A nanobody against a plasmid stabilization system protein

A phenylalanine on one of the target's helices sits among leucines and valines, forming a hydrophobic patch bordered by acidic residues and lysines. The target is a plasmid stabilization system protein from the Bacteroidota/Chlorobiota group, and the binder is a nanobody.

Target sequence: MSRKVFLSKTAEKKLDKLFKYLITEWSVKVKTDFVEKLDSSLEIIKKQPEIFPESKKGEGLKKCVITKQTILYYRYNSKRINIVTLFDTRQNPKKLDKEI

Starting nanobody: QVQLVESGGGLVQPGGSLRLSCAASGFGALSEFINLMGWFRQAPGQGLEAVAAIRRNDGRTYYADSVKGRFTISRDNSKNTLYLQMNSLRAEDTAVYYCAAVLFRDSLDPQLFDYWGQGTLVTVSS

The predicted pose of the binder on its target:
């Protein structure tokens, strides 16, 4: 039984921006390592979406730490994983409220 | 555990044809977000050149000017396989050909591609 992963437009734009940032300011290897961590985290979420903590920012909203700098927010049901956004932990937390 | 595996390379005479295949497997949750797949090539002593690409959602294609009218990219979604039909081959087409895929974006910059095959050698020689 495998849930289908859906990526919001907000999350898509943030990932694109993050990948460009990692390549430009760090390296292709740093971006590649992040992609591997993201994919691994999504595989865990697909198999056991309940195991990550619930966020206080919204009912049913789960959070998964990808790296020290990046938190992935999602909701799920029996059929779907909905990736709501990614959040940079160095930014103002009020910006997250606009995305959930 | 993402794997892109190329096949179909080899030795061919100028004017000949080859069909390259790229079997995609082992994609995890991110495989649904591959936006673009394509072929790059690297001739001896040169950098990577984008050869052809195809967008997953609508099938739109890109071709390098040097291969337009001679090469055709296509994809079989049921088999997760990408193809490159190469006709009217020339000596300057000699290169290692790499299958590659990119998440989310519509860029042909090789530094932005997220997954790469190991390559298959195409030699065009009389």
């Amino acid at each position: 039984m495998s849930r289908k992963v859906f990526l919001s437009k907000t999350a898509e734009k943030k990932l694109d921006k993050l990948f460009k940032y990692l390549i430009t300011e760090w390296s292709v290897k740093v971006k590649t390592d992040f992609v591997e961590k993201l994919d691994s985290s999504l595989e865990i979420i697909k198999k056991q979406p309940e195991i990550f903590p619930e966020s206080k920012k919204g009912e049913g909203l789960k959070k998964c730490v990808i790296t020290k700098q990046t938190i992935l927010y999602y909701r799920y049901n029996s059929k779907r994983i909905n990736i709501v956004t990614l959040f940079d932990t160095r930014q103002n937390p009020k910006k997250l409220d606009k995305e959930i | 555990q993402v794997q892109l595996v190329e096949s179909g390379g080899g030795l061919v005479q100028p004017g000949g044809s080859l069909r390259l295949s790229c079997a995609a497997s082992g994609f995890g949750a991110l495989s649904e977000f591959i936006n673009l797949m394509g072929w790059f090539r690297q001739a001896p002593g040169q950098g990577l050149e984008a050869v052809a690409a195809i967008r997953r959602n609508d099938g739109r294609t890109y071709y390098a000017d040097s291969v337009k009218g001679r090469f055709t990219i296509s994809r079989d979604n049921s088999k997760n396989t990408l193809y490159l039909q190469m006709n009217s081959l020339r000596a300057e087409d000699t290169a290692v050909y790499y299958c590659a895929a990119v998440l989310f974006r519509d860029s042909l910059d090789p530094q932005l591609f997220d997954y790469w095959g190991q390559g298959t050698l195409v030699t065009v020689s009389s």

All structures and binding effects described here are computed, not measured. Numbering runs sequentially along each chain rather than by an antibody scheme.

The first candidate combines L103V, F113Y and Y115H in CDR3, and the predicted verdict is strongly detrimental. In the starting design, Leu103 rests on target Phe19, the backbone of Phe113 hydrogen-bonds to target Lys31, and Tyr115 grazes target Val35. The variant has no reliable placement. Valine may be too short to reach Phe19, but the three effects cannot be separated.

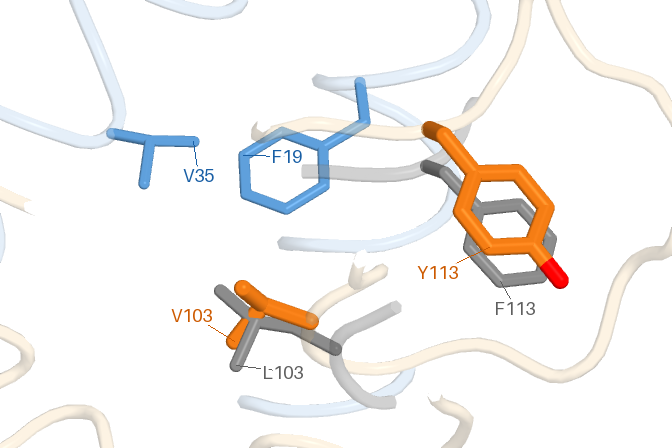
L103V and F113Y near target Phe19 and Val35, with old side chains gray, new ones orange and target residues blue. These views use one predicted model apiece and draw its polar contacts as dashes; the text counts only contacts that most of the models share.

If the binder takes on A29S, E32P and Q111N, its complex is expected to form less readily. Ala29 in CDR1 touches target Leu42 and makes backbone hydrogen bonds to target Asp39 and Glu43, while the other two positions only skim the surface. No dependable pose emerges, perhaps because serine or proline disturbs the loop.

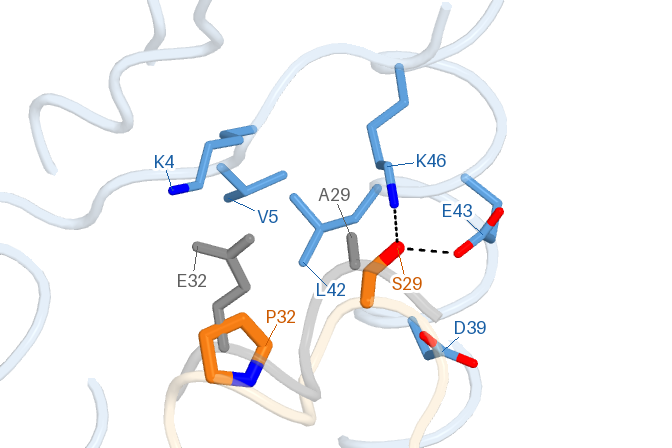
A29S and E32P near target Val5, Asp39, Leu42 and Glu43.

With A29K alone, predicted affinity falls far below that of the starting design. Lysine might seem suited to target Asp39 and Glu43, but alanine engages them through its backbone. The variant's position is uncertain, suggesting little room for a long side chain beside target Leu42.

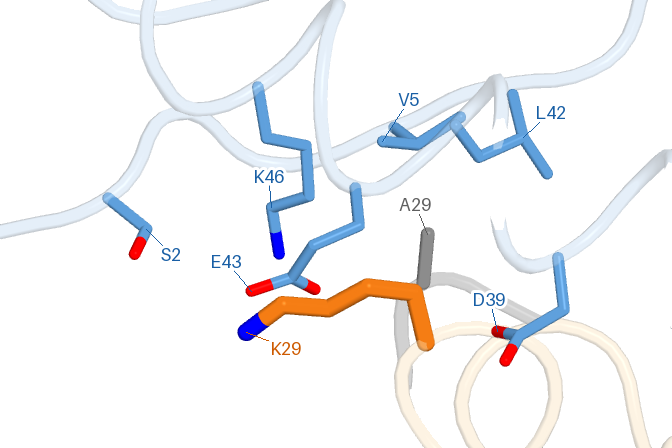
A29K near target Asp39, Leu42, Glu43 and Lys46.

The F33M variant's modelled grip is looser than before. Phe33 in CDR1 lies against Val5 and Leu7 on a target strand. Methionine yields no settled pose, so a flexible hydrophobic chain seems a poor substitute for the flat ring.

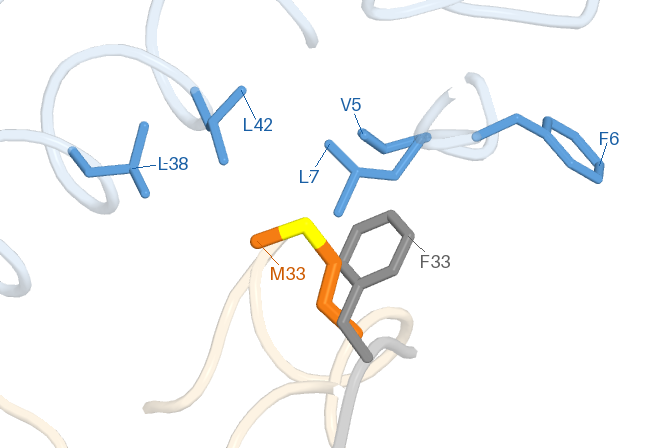
F33M near target Val5, Leu7, Leu38 and Leu42.

For V102R, L112D and F113W in CDR3, the prediction is that binding improves. Val102 has no lasting contact, whereas Arg102 forms a salt bridge with target Asp16. Leu112 only brushes target Ile23, whereas Asp112 pairs with target Lys20. Trp113 loses the backbone hydrogen bond to target Lys31. The new charge pairs plausibly explain the gain, though neither is tested alone. All three changes carry forward.

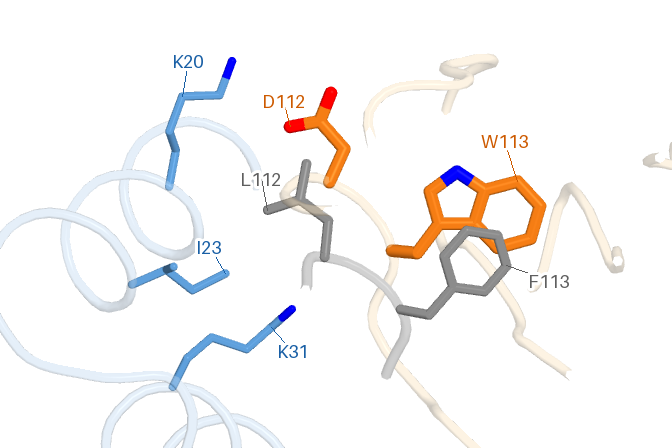
L112D and F113W near target Lys20, Ile23 and Lys31.

The computed verdict on F104L is strongly detrimental against the best design so far. Phe104 in CDR3 nestles against target Leu7, Glu12 and Leu15, spanning strand and helix. With leucine the binder cannot be placed reliably, probably because the smaller side chain leaves that space underfilled.

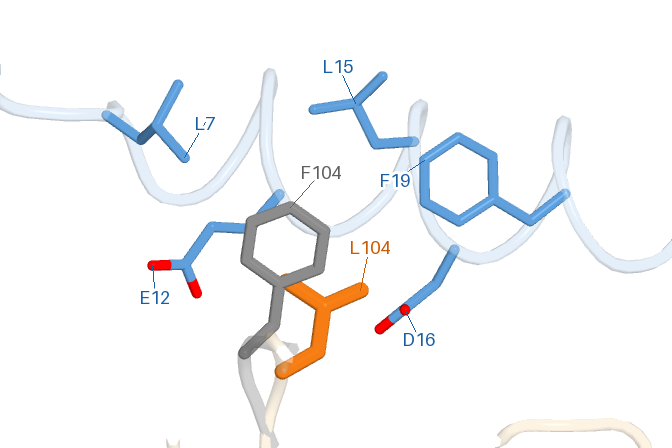
F104L, overlaid on the earlier pose, near target Leu7, Glu12, Leu15 and Phe19.

If the binder undergoes L30H and R60S, its complex is predicted to form more readily. In CDR1, His30 keeps leucine's backbone hydrogen bond to target Asp39 and adds another to that residue, while trading target Leu38 and Leu42 for Val35. Position 60 in CDR2 makes no stable contact either way. Elsewhere, Phe33 gains target Leu42 and Ile83, and Glu32 gains target Val5, while binder Ala29 loses its hydrogen bond to target Glu43, Asp114 its salt bridge to target Lys31, and Tyr115 its contact with target Val35. Histidine's polar ring may suit this acidic edge, although its effect is not isolated. Both changes are kept.

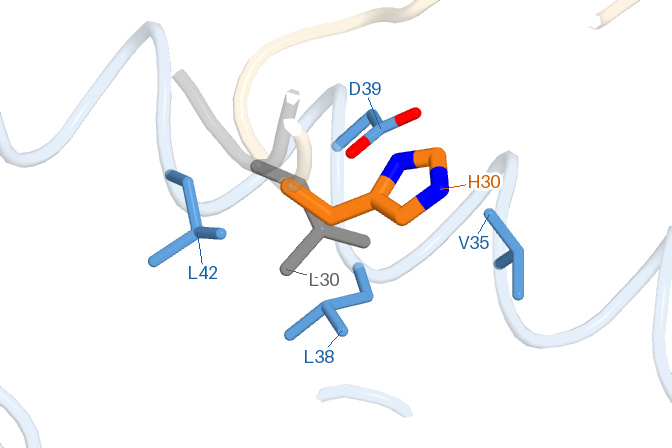
L30H near target Val35, Leu38, Asp39 and Leu42.

With A29T and F33Y, predicted affinity is greatly diminished. Ala29 sits against target Leu42 and Glu43, and Phe33 is now surrounded by target Val5, Leu7, Leu42 and Ile83. The variant finds no convincing pose. Either a branched threonine or a hydroxyl in this hydrophobic pocket could be responsible.

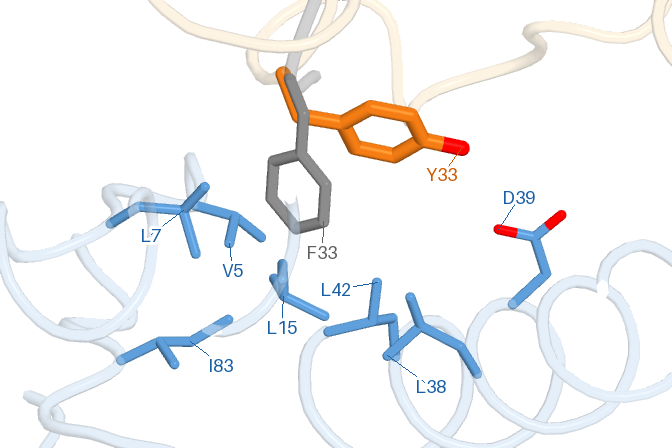
F33Y, overlaid on the earlier pose, near target Val5, Leu7, Leu42 and Ile83.

The candidate with F104H, R105D and D112E has a far looser modelled grip. Beforehand, Phe104 contacts target Leu7, Leu15, Asp16 and Phe19, Arg105 leans on target Lys13, and Asp112 lightly meets target Lys20. The new contacts cannot be assigned. Histidine may be too polar for the patch, and Asp105 may repel target Glu12 and Asp16.

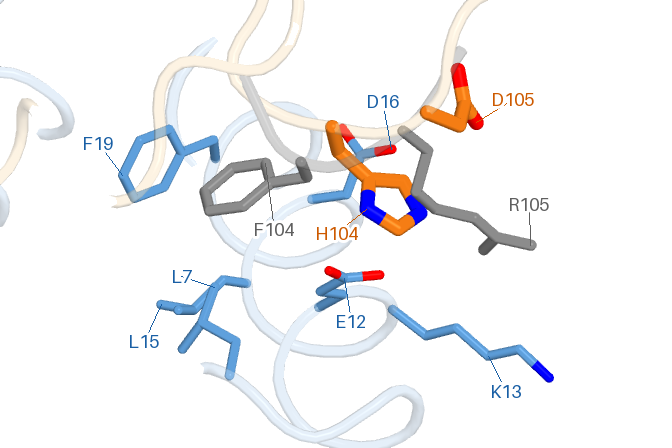
F104H and R105D, overlaid on the earlier pose, near target Glu12, Lys13, Asp16 and Phe19.

For A29S with F33L, computed binding worsens sharply. Ala29's backbone bond to target Asp39 and Phe33's hydrophobic contacts give way to an uncertain placement. Leucine probably fills the pocket less well, though serine may share the blame.

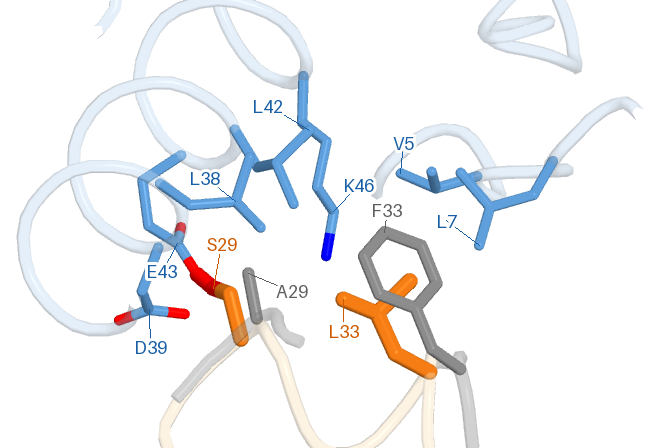
F33L and A29S near target Val5, Leu7, Asp39 and Leu42.

The predicted verdict on Y115A is strongly detrimental. Tyr115, at the end of CDR3, hydrogen-bonds to target Lys31 in the best design so far, while alanine holds no contact. Binder Phe33 also loses target Ile83, so the tyrosine may help seat the whole nanobody. Relief of a close approach between binder Asp114 and target Asp16 does not compensate.

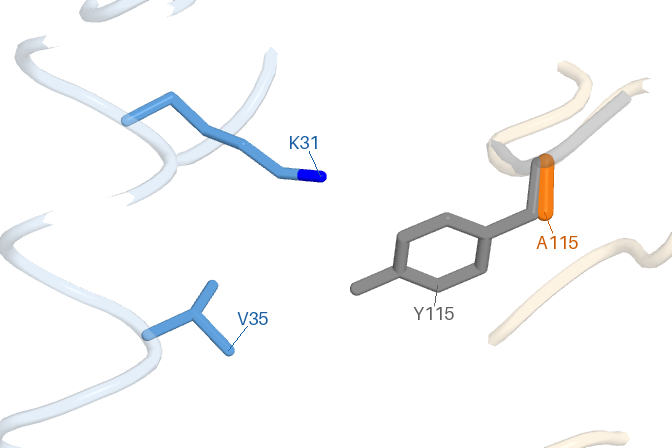
Y115A near target Lys31 and Val35.

If the binder takes on E32M, R102K and D112L, its complex is expected to form much less readily. Met32 still touches target Val5 but lacks glutamate's salt bridge to target Lys46. Lys102 preserves the bridge to target Asp16, and Leu112 gains packing and a backbone hydrogen bond with target Lys20. Phe33 again loses target Ile83. The missing Lys46 bridge is a plausible cause, but it is not tested separately.

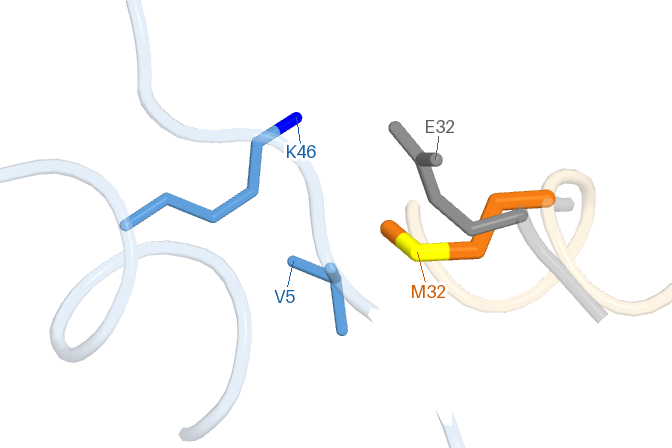
E32M near target Val5 and Lys46.

When F33M is tried again, on the best design so far, predicted affinity drops steeply. The ring now reaches target Leu42 and Ile83 as well as Val5 and Leu7, and methionine again gives no trustworthy pose. Having more packing to lose may explain the larger penalty.

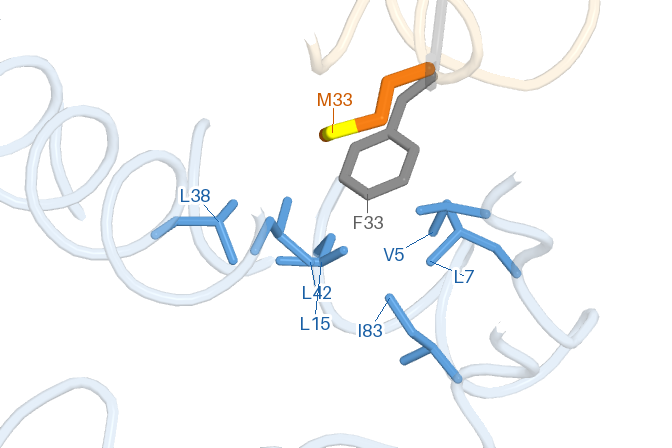
F33M, overlaid on the earlier pose, near target Val5, Leu7, Leu42 and Ile83.

The F104W variant's modelled grip is far looser than before. Phenylalanine fits among target Leu7, Leu15, Asp16 and Phe19, while tryptophan leaves the placement unresolved. Since the smaller leucine also fares badly, this pocket appears to select for shape as well as hydrophobicity.

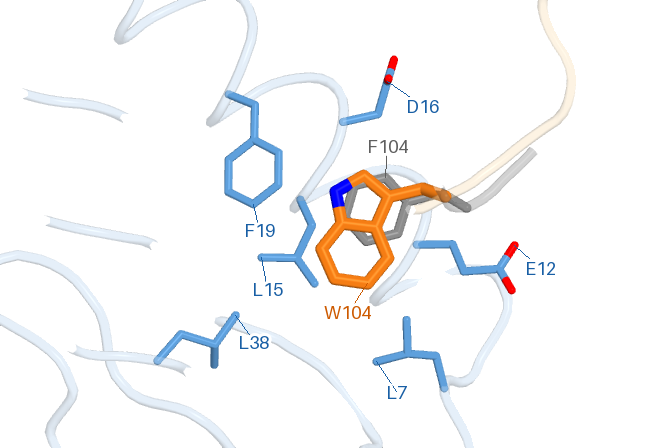
F104W near target Leu7, Leu15, Asp16 and Phe19.

For N35R in CDR1, predicted binding improves. Asn35 has no persistent partner, but Arg35 forms a salt bridge with target Glu12, and binder Arg105 also settles against that glutamate. Arginine's length and charge seem to bring this acidic rim within reach. The change is kept.

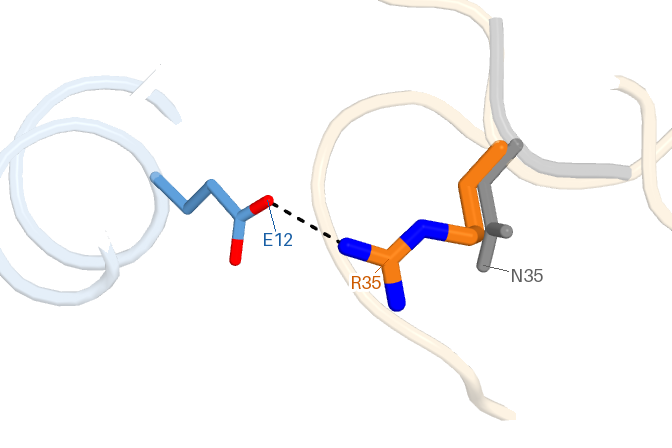
N35R near target Glu12.

The computed verdict on E32Y, R102H and D114Q is strongly detrimental. The replaced residues form salt bridges with target Lys46, Asp16 and Lys20, respectively, and the variant has no clear pose. Losing those charge pairs probably outweighs any relief of repulsion between binder Asp114 and target Asp16.

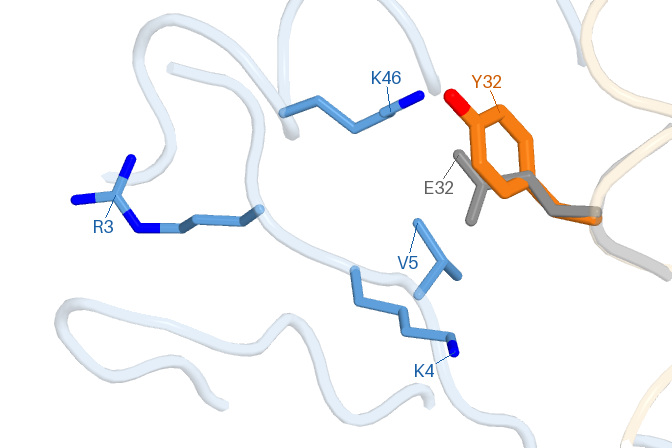
E32Y, overlaid on the earlier pose, near target Lys4, Val5 and Lys46.

The best design overall carries L30H, N35R, R60S, V102R, L112D and F113W. It is predicted to bind far better than the start, with a confidently modelled interface.

Final nanobody: QVQLVESGGGLVQPGGSLRLSCAASGFGAHSEFIRLMGWFRQAPGQGLEAVAAIRRNDGSTYYADSVKGRFTISRDNSKNTLYLQMNSLRAEDTAVYYCAARLFRDSLDPQDWDYWGQGTLVTVSS

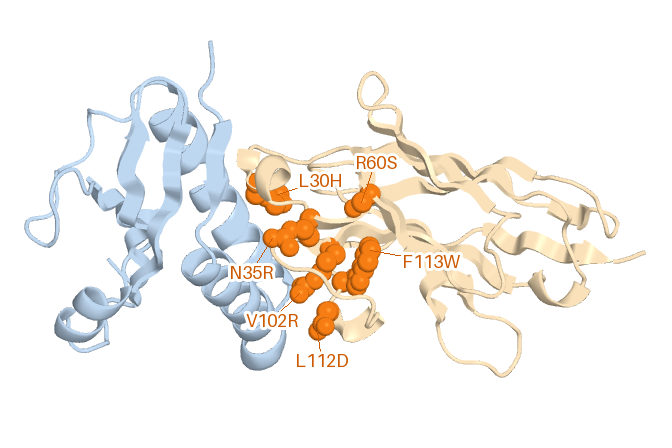
The final complex, with the target pale blue, the binder pale orange and side chains that differ from the start as orange spheres.

The predictions favor a binder anchored by two phenylalanines: Phe33 against target Val5, Leu7, Leu42 and Ile83, and Phe104 against target Leu7, Leu15 and Phe19, with binder Leu103 alongside. They favor a small alanine at 29 and a hydrogen-bonding histidine at 30 beside target Asp39, and tyrosine at 115 to reach target Lys31.

Around that core, they favor complementary charges: binder Arg35 for target Glu12, Arg102 and Arg105 for target Asp16, Glu32 for target Lys46, and aspartates at 112 and 114 near target Lys20. Every predicted gain includes a new polar contact at the rim. The changes to avoid are those that resize either phenylalanine or make it polar, enlarge Ala29, truncate Tyr115, or strip away the paired charges.